Side-chain edits to a minibinder against the lichenan-specific phosphotransferase enzyme IIB component

The binder covers a methionine-rich surface of the bacterial lichenan-specific phosphotransferase enzyme IIB component, where helices and neighboring loops present nonpolar side chains among polar groups and exposed backbone. The binder has 66 residues and meets this surface with two helices. All structures and outcomes here come from computation, and no affinity has been measured.

Target sequence: MMKKIILCCMAGMSTSMLVKKMQQAADEANIDCDINAVSADQIKSNLNGTDVVLLGPQIKYKLPEIKKICDEMNVPCDVINMLDYGAMNGKKVLDFAITISK

Starting binder sequence: NNFRNMSPREQLRSIMEEIIDALIYIVNKLKEARTPGEGEGSPLGRLIRRLSRIAFALMILHNRLF

In silico complex, binder last:
Amino acid sequence: MMKKIILCCMAGMSTSMLVKKMQQAADEANIDCDINAVSADQIKSNLNGTDVVLLGPQIKYKLPEIKKICDEMNVPCDVINMLDYGAMNGKKVLDFAITISK
Amino acid sequence: NNFRNMSPREQLRSIMEEIIDALIYIVNKLKEARTPGEGEGSPLGRLIRRLSRIAFALMILHNRLF
């Protein structure tokens, strides 16, 4: 079954790069993933059918707000490791997403 | 997006987030553009490392401030 992964980050170029790197890692591992980035404002409307939400480290201060929303929908939510985000390490971020997903 | 209606502190938070985003993007694009002869010890490799350290320092500072 396809894993639906949402990245919640600032709308920016680095987030788009991370989505691509994660999708590449999923393809190489033969893991069926639907990976998309949304803004914090759009998170609630995108949670249906979502297996995990990851926040970029630059919006860690929003975790209490976003996790509350995710908890209402029983969706795991956590912050991406700063080193993995800075390196755009798609494999490690994907592995993290899968580890905490429901 | 109402940057002008933000407090000075909120404006700083927003600007730092944009700078961090651009730095992370540039660092990783430069890594992709590196030729085989431009290893970590090359002038380009050292610049990439310095820019990456700045990005991490800004992320740490941003986390302290906000």

Each round edits the running best, initially the starting binder, and is compared with it. Edits always refer to binder residues.

Round 1 makes E17V and Y25M in the first helix. Binder Glu17 lies against target Met10 and hydrogen-bonds to Tyr61, while binder Tyr25 rests on target Met13 and Met17. Our calculations indicate that the pair disfavors complex formation, and it is dropped. Val17 keeps Met10 but cannot bond to Tyr61, and Met25 adds target Ser14 to its contacts. Losing either the carboxylate or the aromatic ring could be responsible.

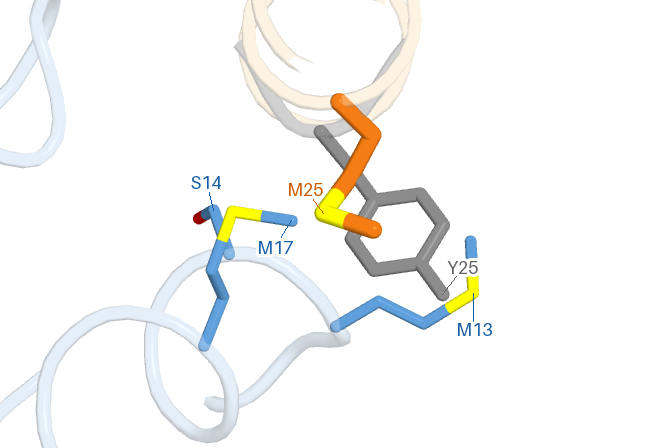
Y25M beside target Met13, Ser14 and Met17, with the old side chain gray, the new one orange and target residues blue. Here and below, any dashes link polar atoms that lie close in one sampled model; the text counts only contacts that most of the models share.

Round 2 tests Y25F alone, removing the hydroxyl from the ring that covers target Met13 and Met17. Introducing it is predicted to leave binding essentially intact, and the running best stands. Phe25 touches the same methionines, which suggests that the hydroxyl contributes little.

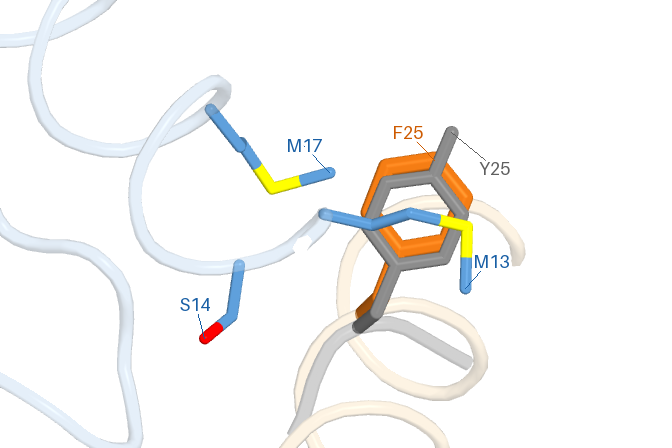
Y25F with target Met13, Ser14 and Met17.

Round 3 combines Y25F with F56R in the second helix, where binder Phe56 lies on target Met82, Leu83 and Gly86. Put simply, the modelled binder sticks less tightly, so neither edit is kept. Phe25 again holds its methionines, while Arg56 retains Met82 and Leu83 but leaves Gly86. Since Y25F alone is neutral, arginine is the likely cause, its charge being poorly suited to this nonpolar patch.

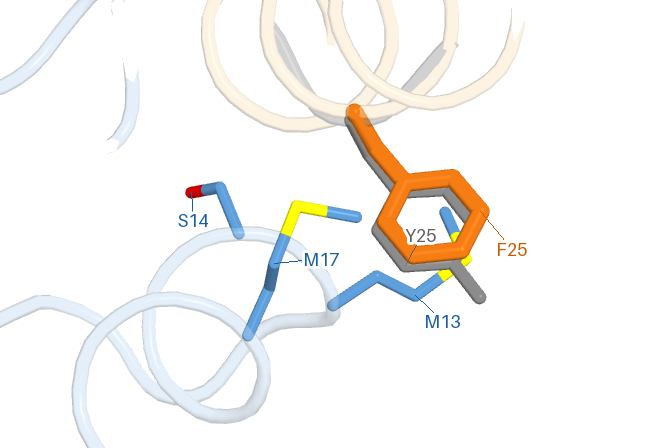
Y25F with target Met13, Ser14 and Met17.

Round 4 pairs K29H with F56H, replacing a lysine that leans on target Met17 and the ring over Met82, Leu83 and Gly86. The calculations find the pair roughly neutral toward complex formation, and it is not adopted. His29 only grazes Met17, and His56 keeps Met82 and Leu83 without Gly86. A compact ring may be an adequate substitute, although the two edits could offset each other.

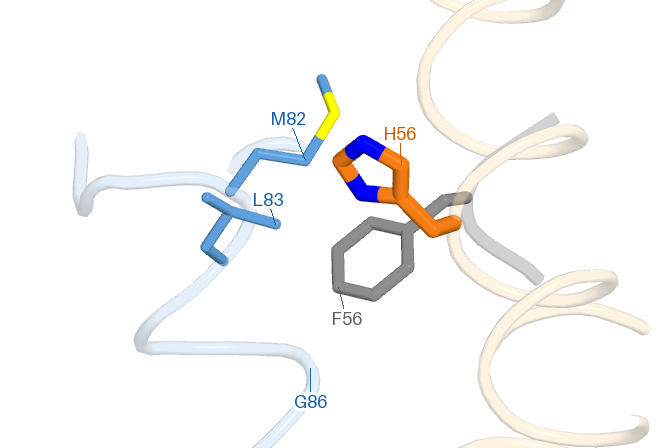
F56H with target Met82, Leu83 and Gly86.

Round 5 tries F56W, enlarging the same ring over target Met82, Leu83 and Gly86. This edit is expected to lower binding and is set aside. Trp56 touches Met82 and Leu83, as histidine does, so contacts alone do not explain the difference. The bulkier indole may fit this surface less well.

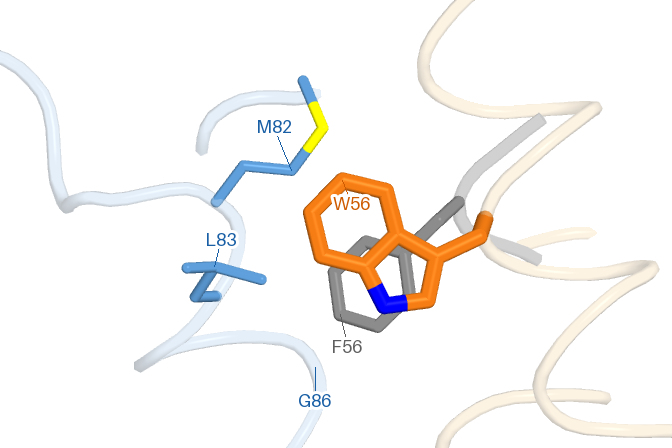
F56W with target Met82, Leu83 and Gly86.

Round 6 makes R13Q and K31E in the first helix. Binder Arg13 both lies against and hydrogen-bonds to target Tyr61, whereas Lys31 just brushes target Ala87. The resulting binder is predicted to hold less tightly and is discarded. Gln13 preserves the hydrogen bond without the packing, Glu31 has no lasting contact, and binder Glu17 slips off Met10. Arginine's long, flat-ended side chain may suit the tyrosine ring, but the charge reversal at 31 could also matter.

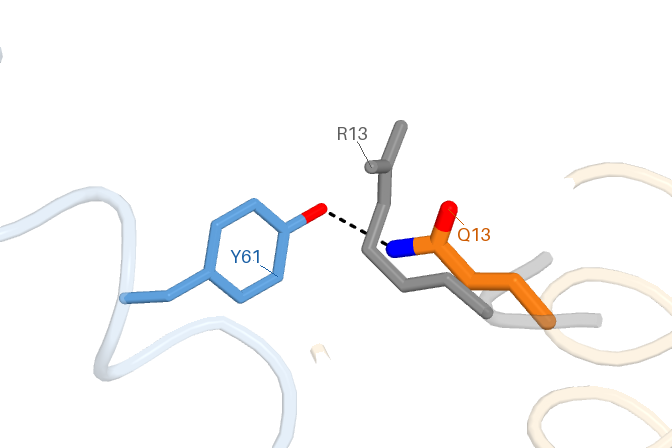
R13Q with target Tyr61.

Round 7 brings in N28Q and N63S. Binder Asn28 sits against target Met17 and Met88 and bonds to the Gly86 backbone, while Asn63 scarcely reaches target Lys60. Our calculations indicate that the pair favors complex formation, and it becomes the running best. Gln28 keeps both methionines and bonds instead to the Ala87 backbone; Ser63 skims Met82.

Elsewhere, binder Met59 gains target Gly86 and Phe56 leaves Met82. The hydrogen bond from binder Glu17 to Tyr61 and the salt bridge from binder Glu32 to target Lys21 both disappear, so neither seems essential. The longer amide may let the binder settle more comfortably, though neither edit is tested alone.

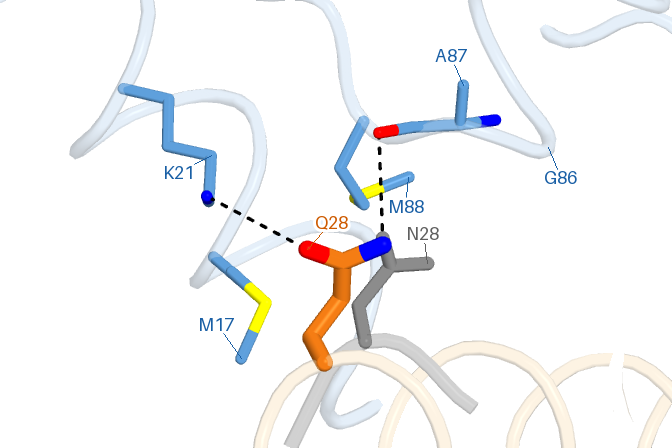
N28Q with target Met17, Lys21, Gly86, Ala87 and Met88.

Round 8 applies F56E to the ring that now rests on target Leu83 and Gly86. Introducing it lowers predicted binding, and Phe56 stays. Glu56 touches only Leu83, probably placing a carboxylate where nothing compensates for its loss of water.

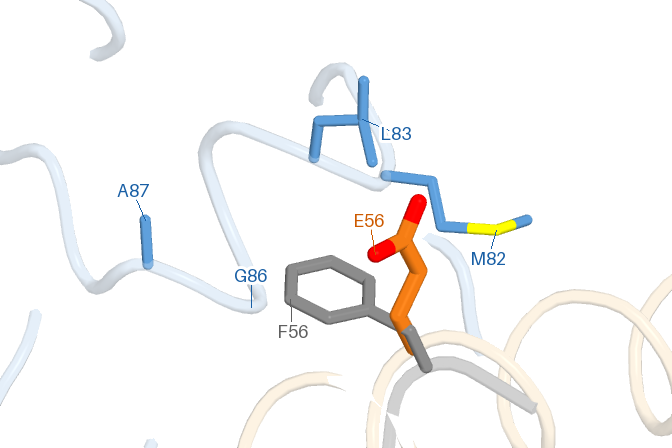
F56E with target Met82, Leu83, Gly86 and Ala87.

Round 9 shortens a second-helix residue with I60V; Ile60 is at this stage in marginal contact with target Met82. The modelled binder sticks about as before, leaving the running best unchanged. Val60 is equally marginal, and binder Phe56 trades Gly86 for Met82. The deleted methyl group appears to matter little.

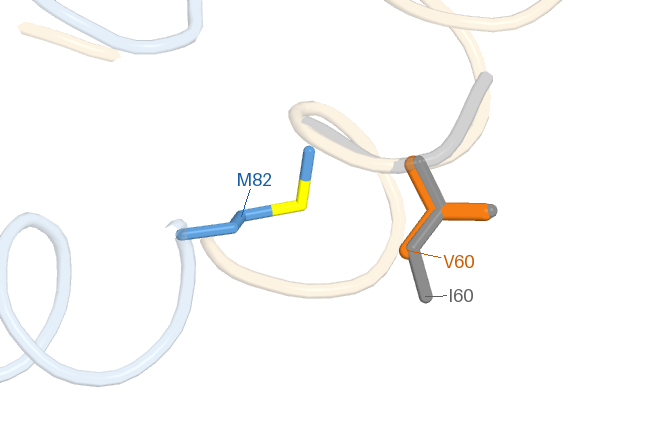
I60V with target Met82.

Round 10 makes R13L and H62V, replacing the arginine on target Tyr61 and the second-helix histidine against target Gln58. In the calculations, the pair strongly disfavors complex formation and is rejected. No reliable bound arrangement emerges, so new contacts cannot be described. This side of the target may need polar partners, but the loss cannot be assigned to either edit.

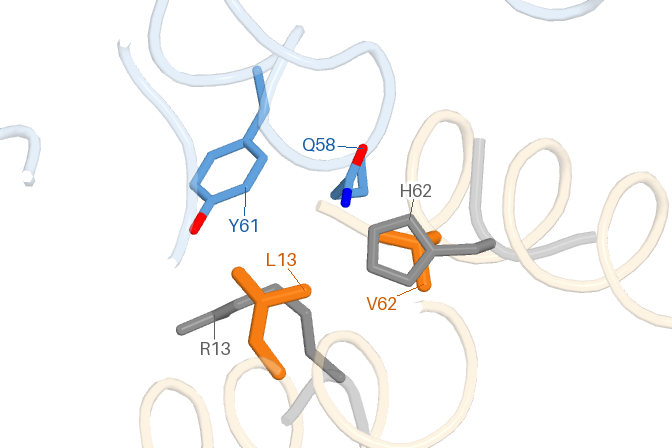
R13L and H62V with target Gln58 and Tyr61.

Round 11 introduces I24T and Q28V. Binder Ile24 nestles among target Ser14, Tyr85, Gly86 and Met88, and Gln28 joins methionine packing to its bond with the Ala87 backbone. These edits are expected to lower binding sharply and are not retained. Thr24 loses Tyr85, and Val28 keeps Met17 and Met88 but cannot make the hydrogen bond. The returning salt bridge from binder Glu32 to target Lys21 apparently cannot offset these smaller side chains.

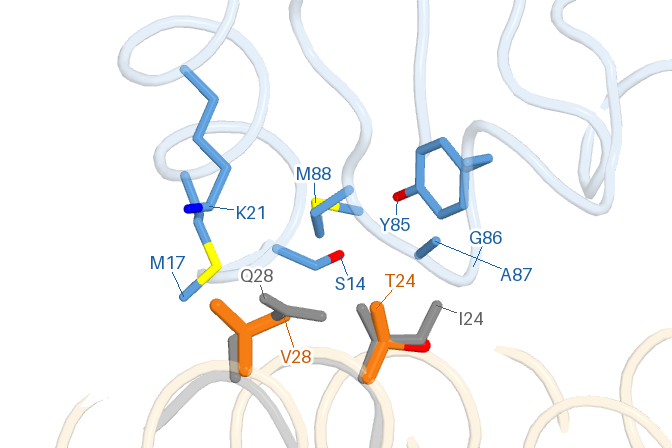
I24T and Q28V with target Ser14, Met17, Tyr85, Gly86, Ala87 and Met88.

Round 12 combines F56Y, over target Leu83 and Gly86, with H62Q, beside target Gln58. In short, the binder is predicted to stick much less tightly, and the running best remains. Tyr56 keeps the packing and adds hydrogen bonds to the Leu83 and Ala87 backbone, Gln62 still meets Gln58, and binder Met59 shifts from Gly86 to Pro57. These contacts do not readily explain the decline, and added hydrogen bonds evidently guarantee no gain.

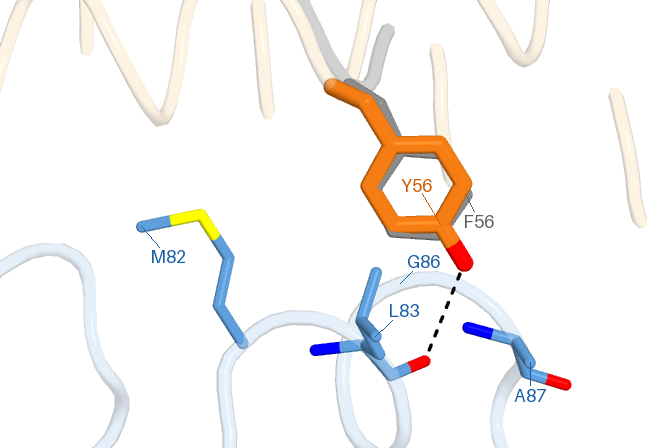
F56Y with target Met82, Leu83, Gly86 and Ala87.

Round 13 makes F56D and M59L. Binder Phe56 covers target Leu83 and Gly86, and Met59 spans Gln58, Met82 and Gly86. The calculations indicate that complex formation is heavily disfavored, so both edits are dropped. Asp56 retains only Leu83, Leu59 exchanges Gly86 for Pro57, and binder Glu17 gains a backbone hydrogen bond with Gln58. Charge at 56 is again a plausible liability, possibly compounded by leucine's shorter reach.

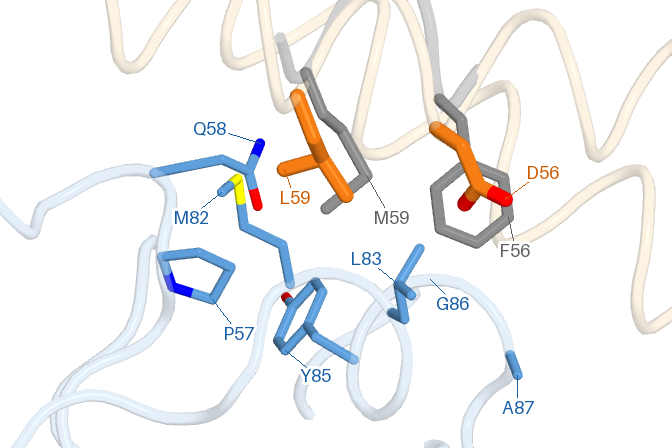
F56D and M59L with target Pro57, Gln58, Met82, Leu83 and Gly86.

Round 14 tests E18R at a first-helix position with no persistent target contact. Introducing it is predicted to raise binding, and it joins the running best. Arg18 makes no persistent contact either, so direct interactions do not account for the gain. Altered overall charge or helix stability is a possibility.

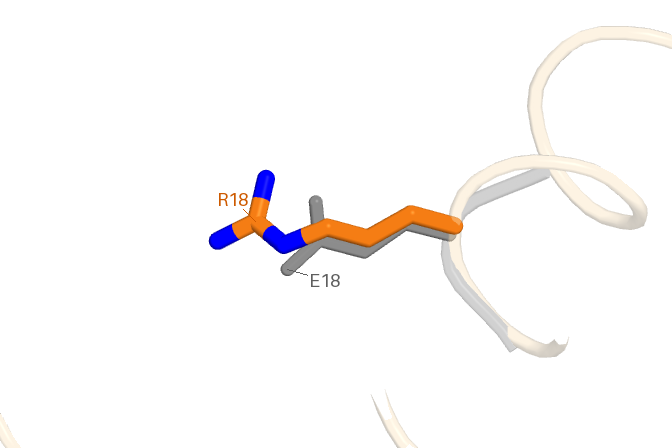
E18R, with no target residue near enough to be drawn.

Round 15 pairs E17K, where glutamate lies against target Met10, with F56W, over Leu83 and Gly86. The modelled binder sticks far less tightly and is abandoned. Its placement is too uncertain to read contacts. Tryptophan is already unfavorable alone in an earlier background, and a positive charge at 17 may add to the penalty.

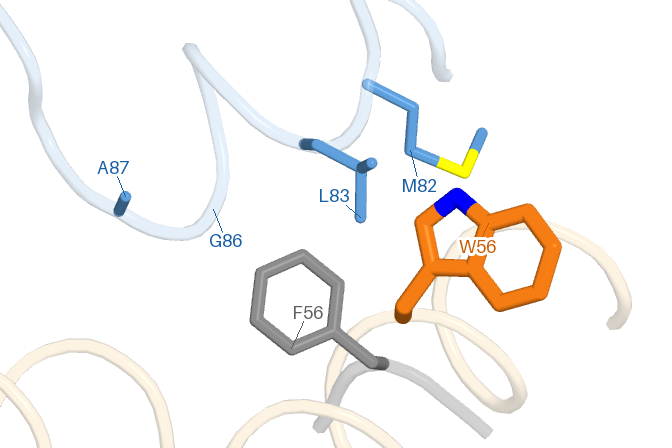
F56W with target Met82, Leu83, Gly86 and Ala87.

Round 16 makes E17R and I20M in the first helix, where Glu17 touches target Met10 and Ile20 hardly reaches Gln58. Our calculations indicate that the pair disfavors complex formation, and it is not carried forward. Arg17 contacts Met10 and Gln58, and Met20 also settles against Gln58. The extra packing does not explain the loss, though a long cation at 17 is again a suspect.

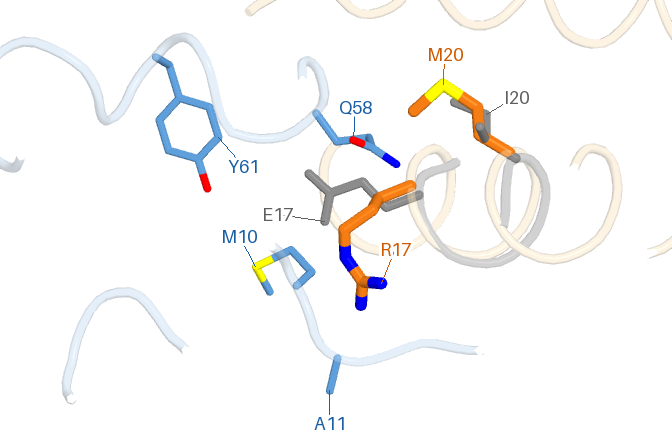
E17R and I20M with target Met10, Ala11, Gln58 and Tyr61.

Round 17 applies I24Y and Y25I. Binder Ile24 sits among target Ser14, Tyr85, Gly86 and Met88, and Tyr25 covers Met13 and Met17. The exchange is expected to lower binding greatly and is discarded. Tyr24 keeps only Tyr85 and Gly86, while Ile25 holds both methionines and adds Ser14. Binder Gln28 loses its Ala87 bond, and Phe56 and Met59 leave Gly86 while gaining nearby contacts. An oversized ring at 24 may displace both helices, although the ring lost at 25 could contribute.

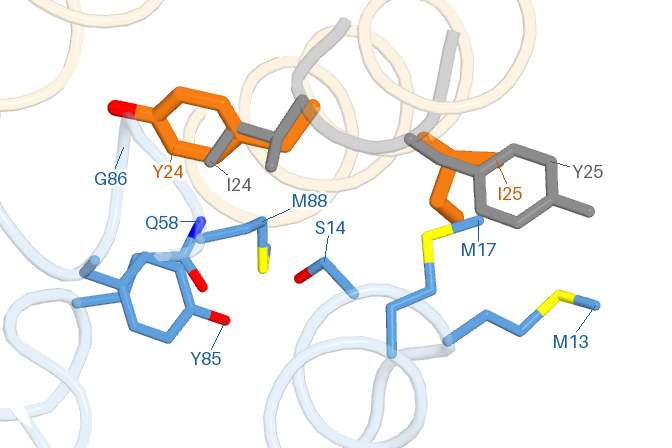
I24Y and Y25I with target Met13, Ser14, Met17, Tyr85, Gly86 and Met88.

Round 18 makes E17D and A55M. Binder Glu17 rests on target Met10, and Ala55, in the second helix, has no stable target contact. Put simply, the binder is predicted to stick more tightly, and it becomes the running best. Asp17 keeps Met10 and hydrogen-bonds to Gln58 through both side-chain and backbone interactions, while Met55 reaches Gly86. Better carboxylate placement, added nonpolar cover or both could explain the gain.

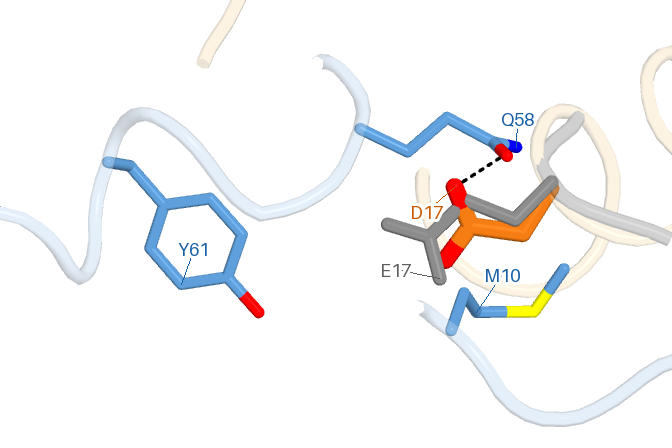
E17D with target Met10, Gln58 and Tyr61.

The best design overall carries E17D, E18R, N28Q, A55M and N63S. Its interface is modelled with confidence, and its predicted binding is far better than that of the starting binder.

Final binder sequence: NNFRNMSPREQLRSIMDRIIDALIYIVQKLKEARTPGEGEGSPLGRLIRRLSRIMFALMILHSRLF

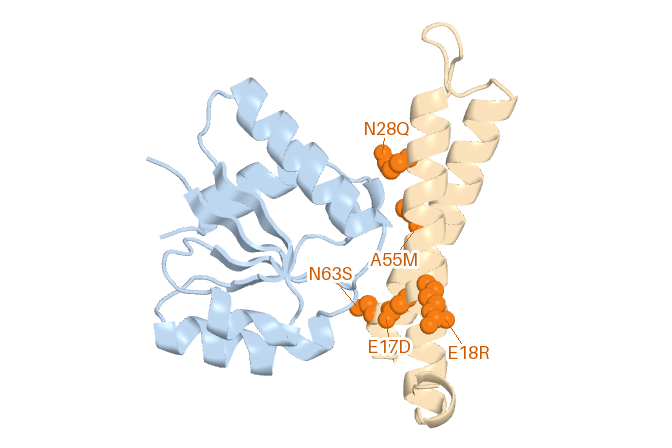
The whole final complex, with the target pale blue, the binder pale orange and side chains that differ from the start shown as orange spheres.

Against this target, the predictions favor a nonpolar center bordered by well-placed polar groups. On the binder's first helix, that means a medium-sized aliphatic residue, Ile24, against target Tyr85, Gly86 and Met88, a tyrosine or phenylalanine at 25 over Met13 and Met17, and Gln28 reaching the Ala87 backbone. Binder Asp21, never edited, bonds to target Ser14 and the Met13 backbone. On the second helix, Met55, Phe56 and Met59 cover the patch around target Met82, Leu83 and Gly86. At the polar edge, the favored arrangement has binder Arg13 on target Tyr61, with Asp17, Ile20 and His62 around Gln58. Arginine is preferred to glutamate at 18, away from direct contact.

The predictions argue most clearly against charge or tryptophan at 56. With less certainty, because the edits come in pairs, they also discourage positive charge at 17, shrinking or enlarging residue 24, losing the amide at 28, and placing aliphatic residues at 13 and 62.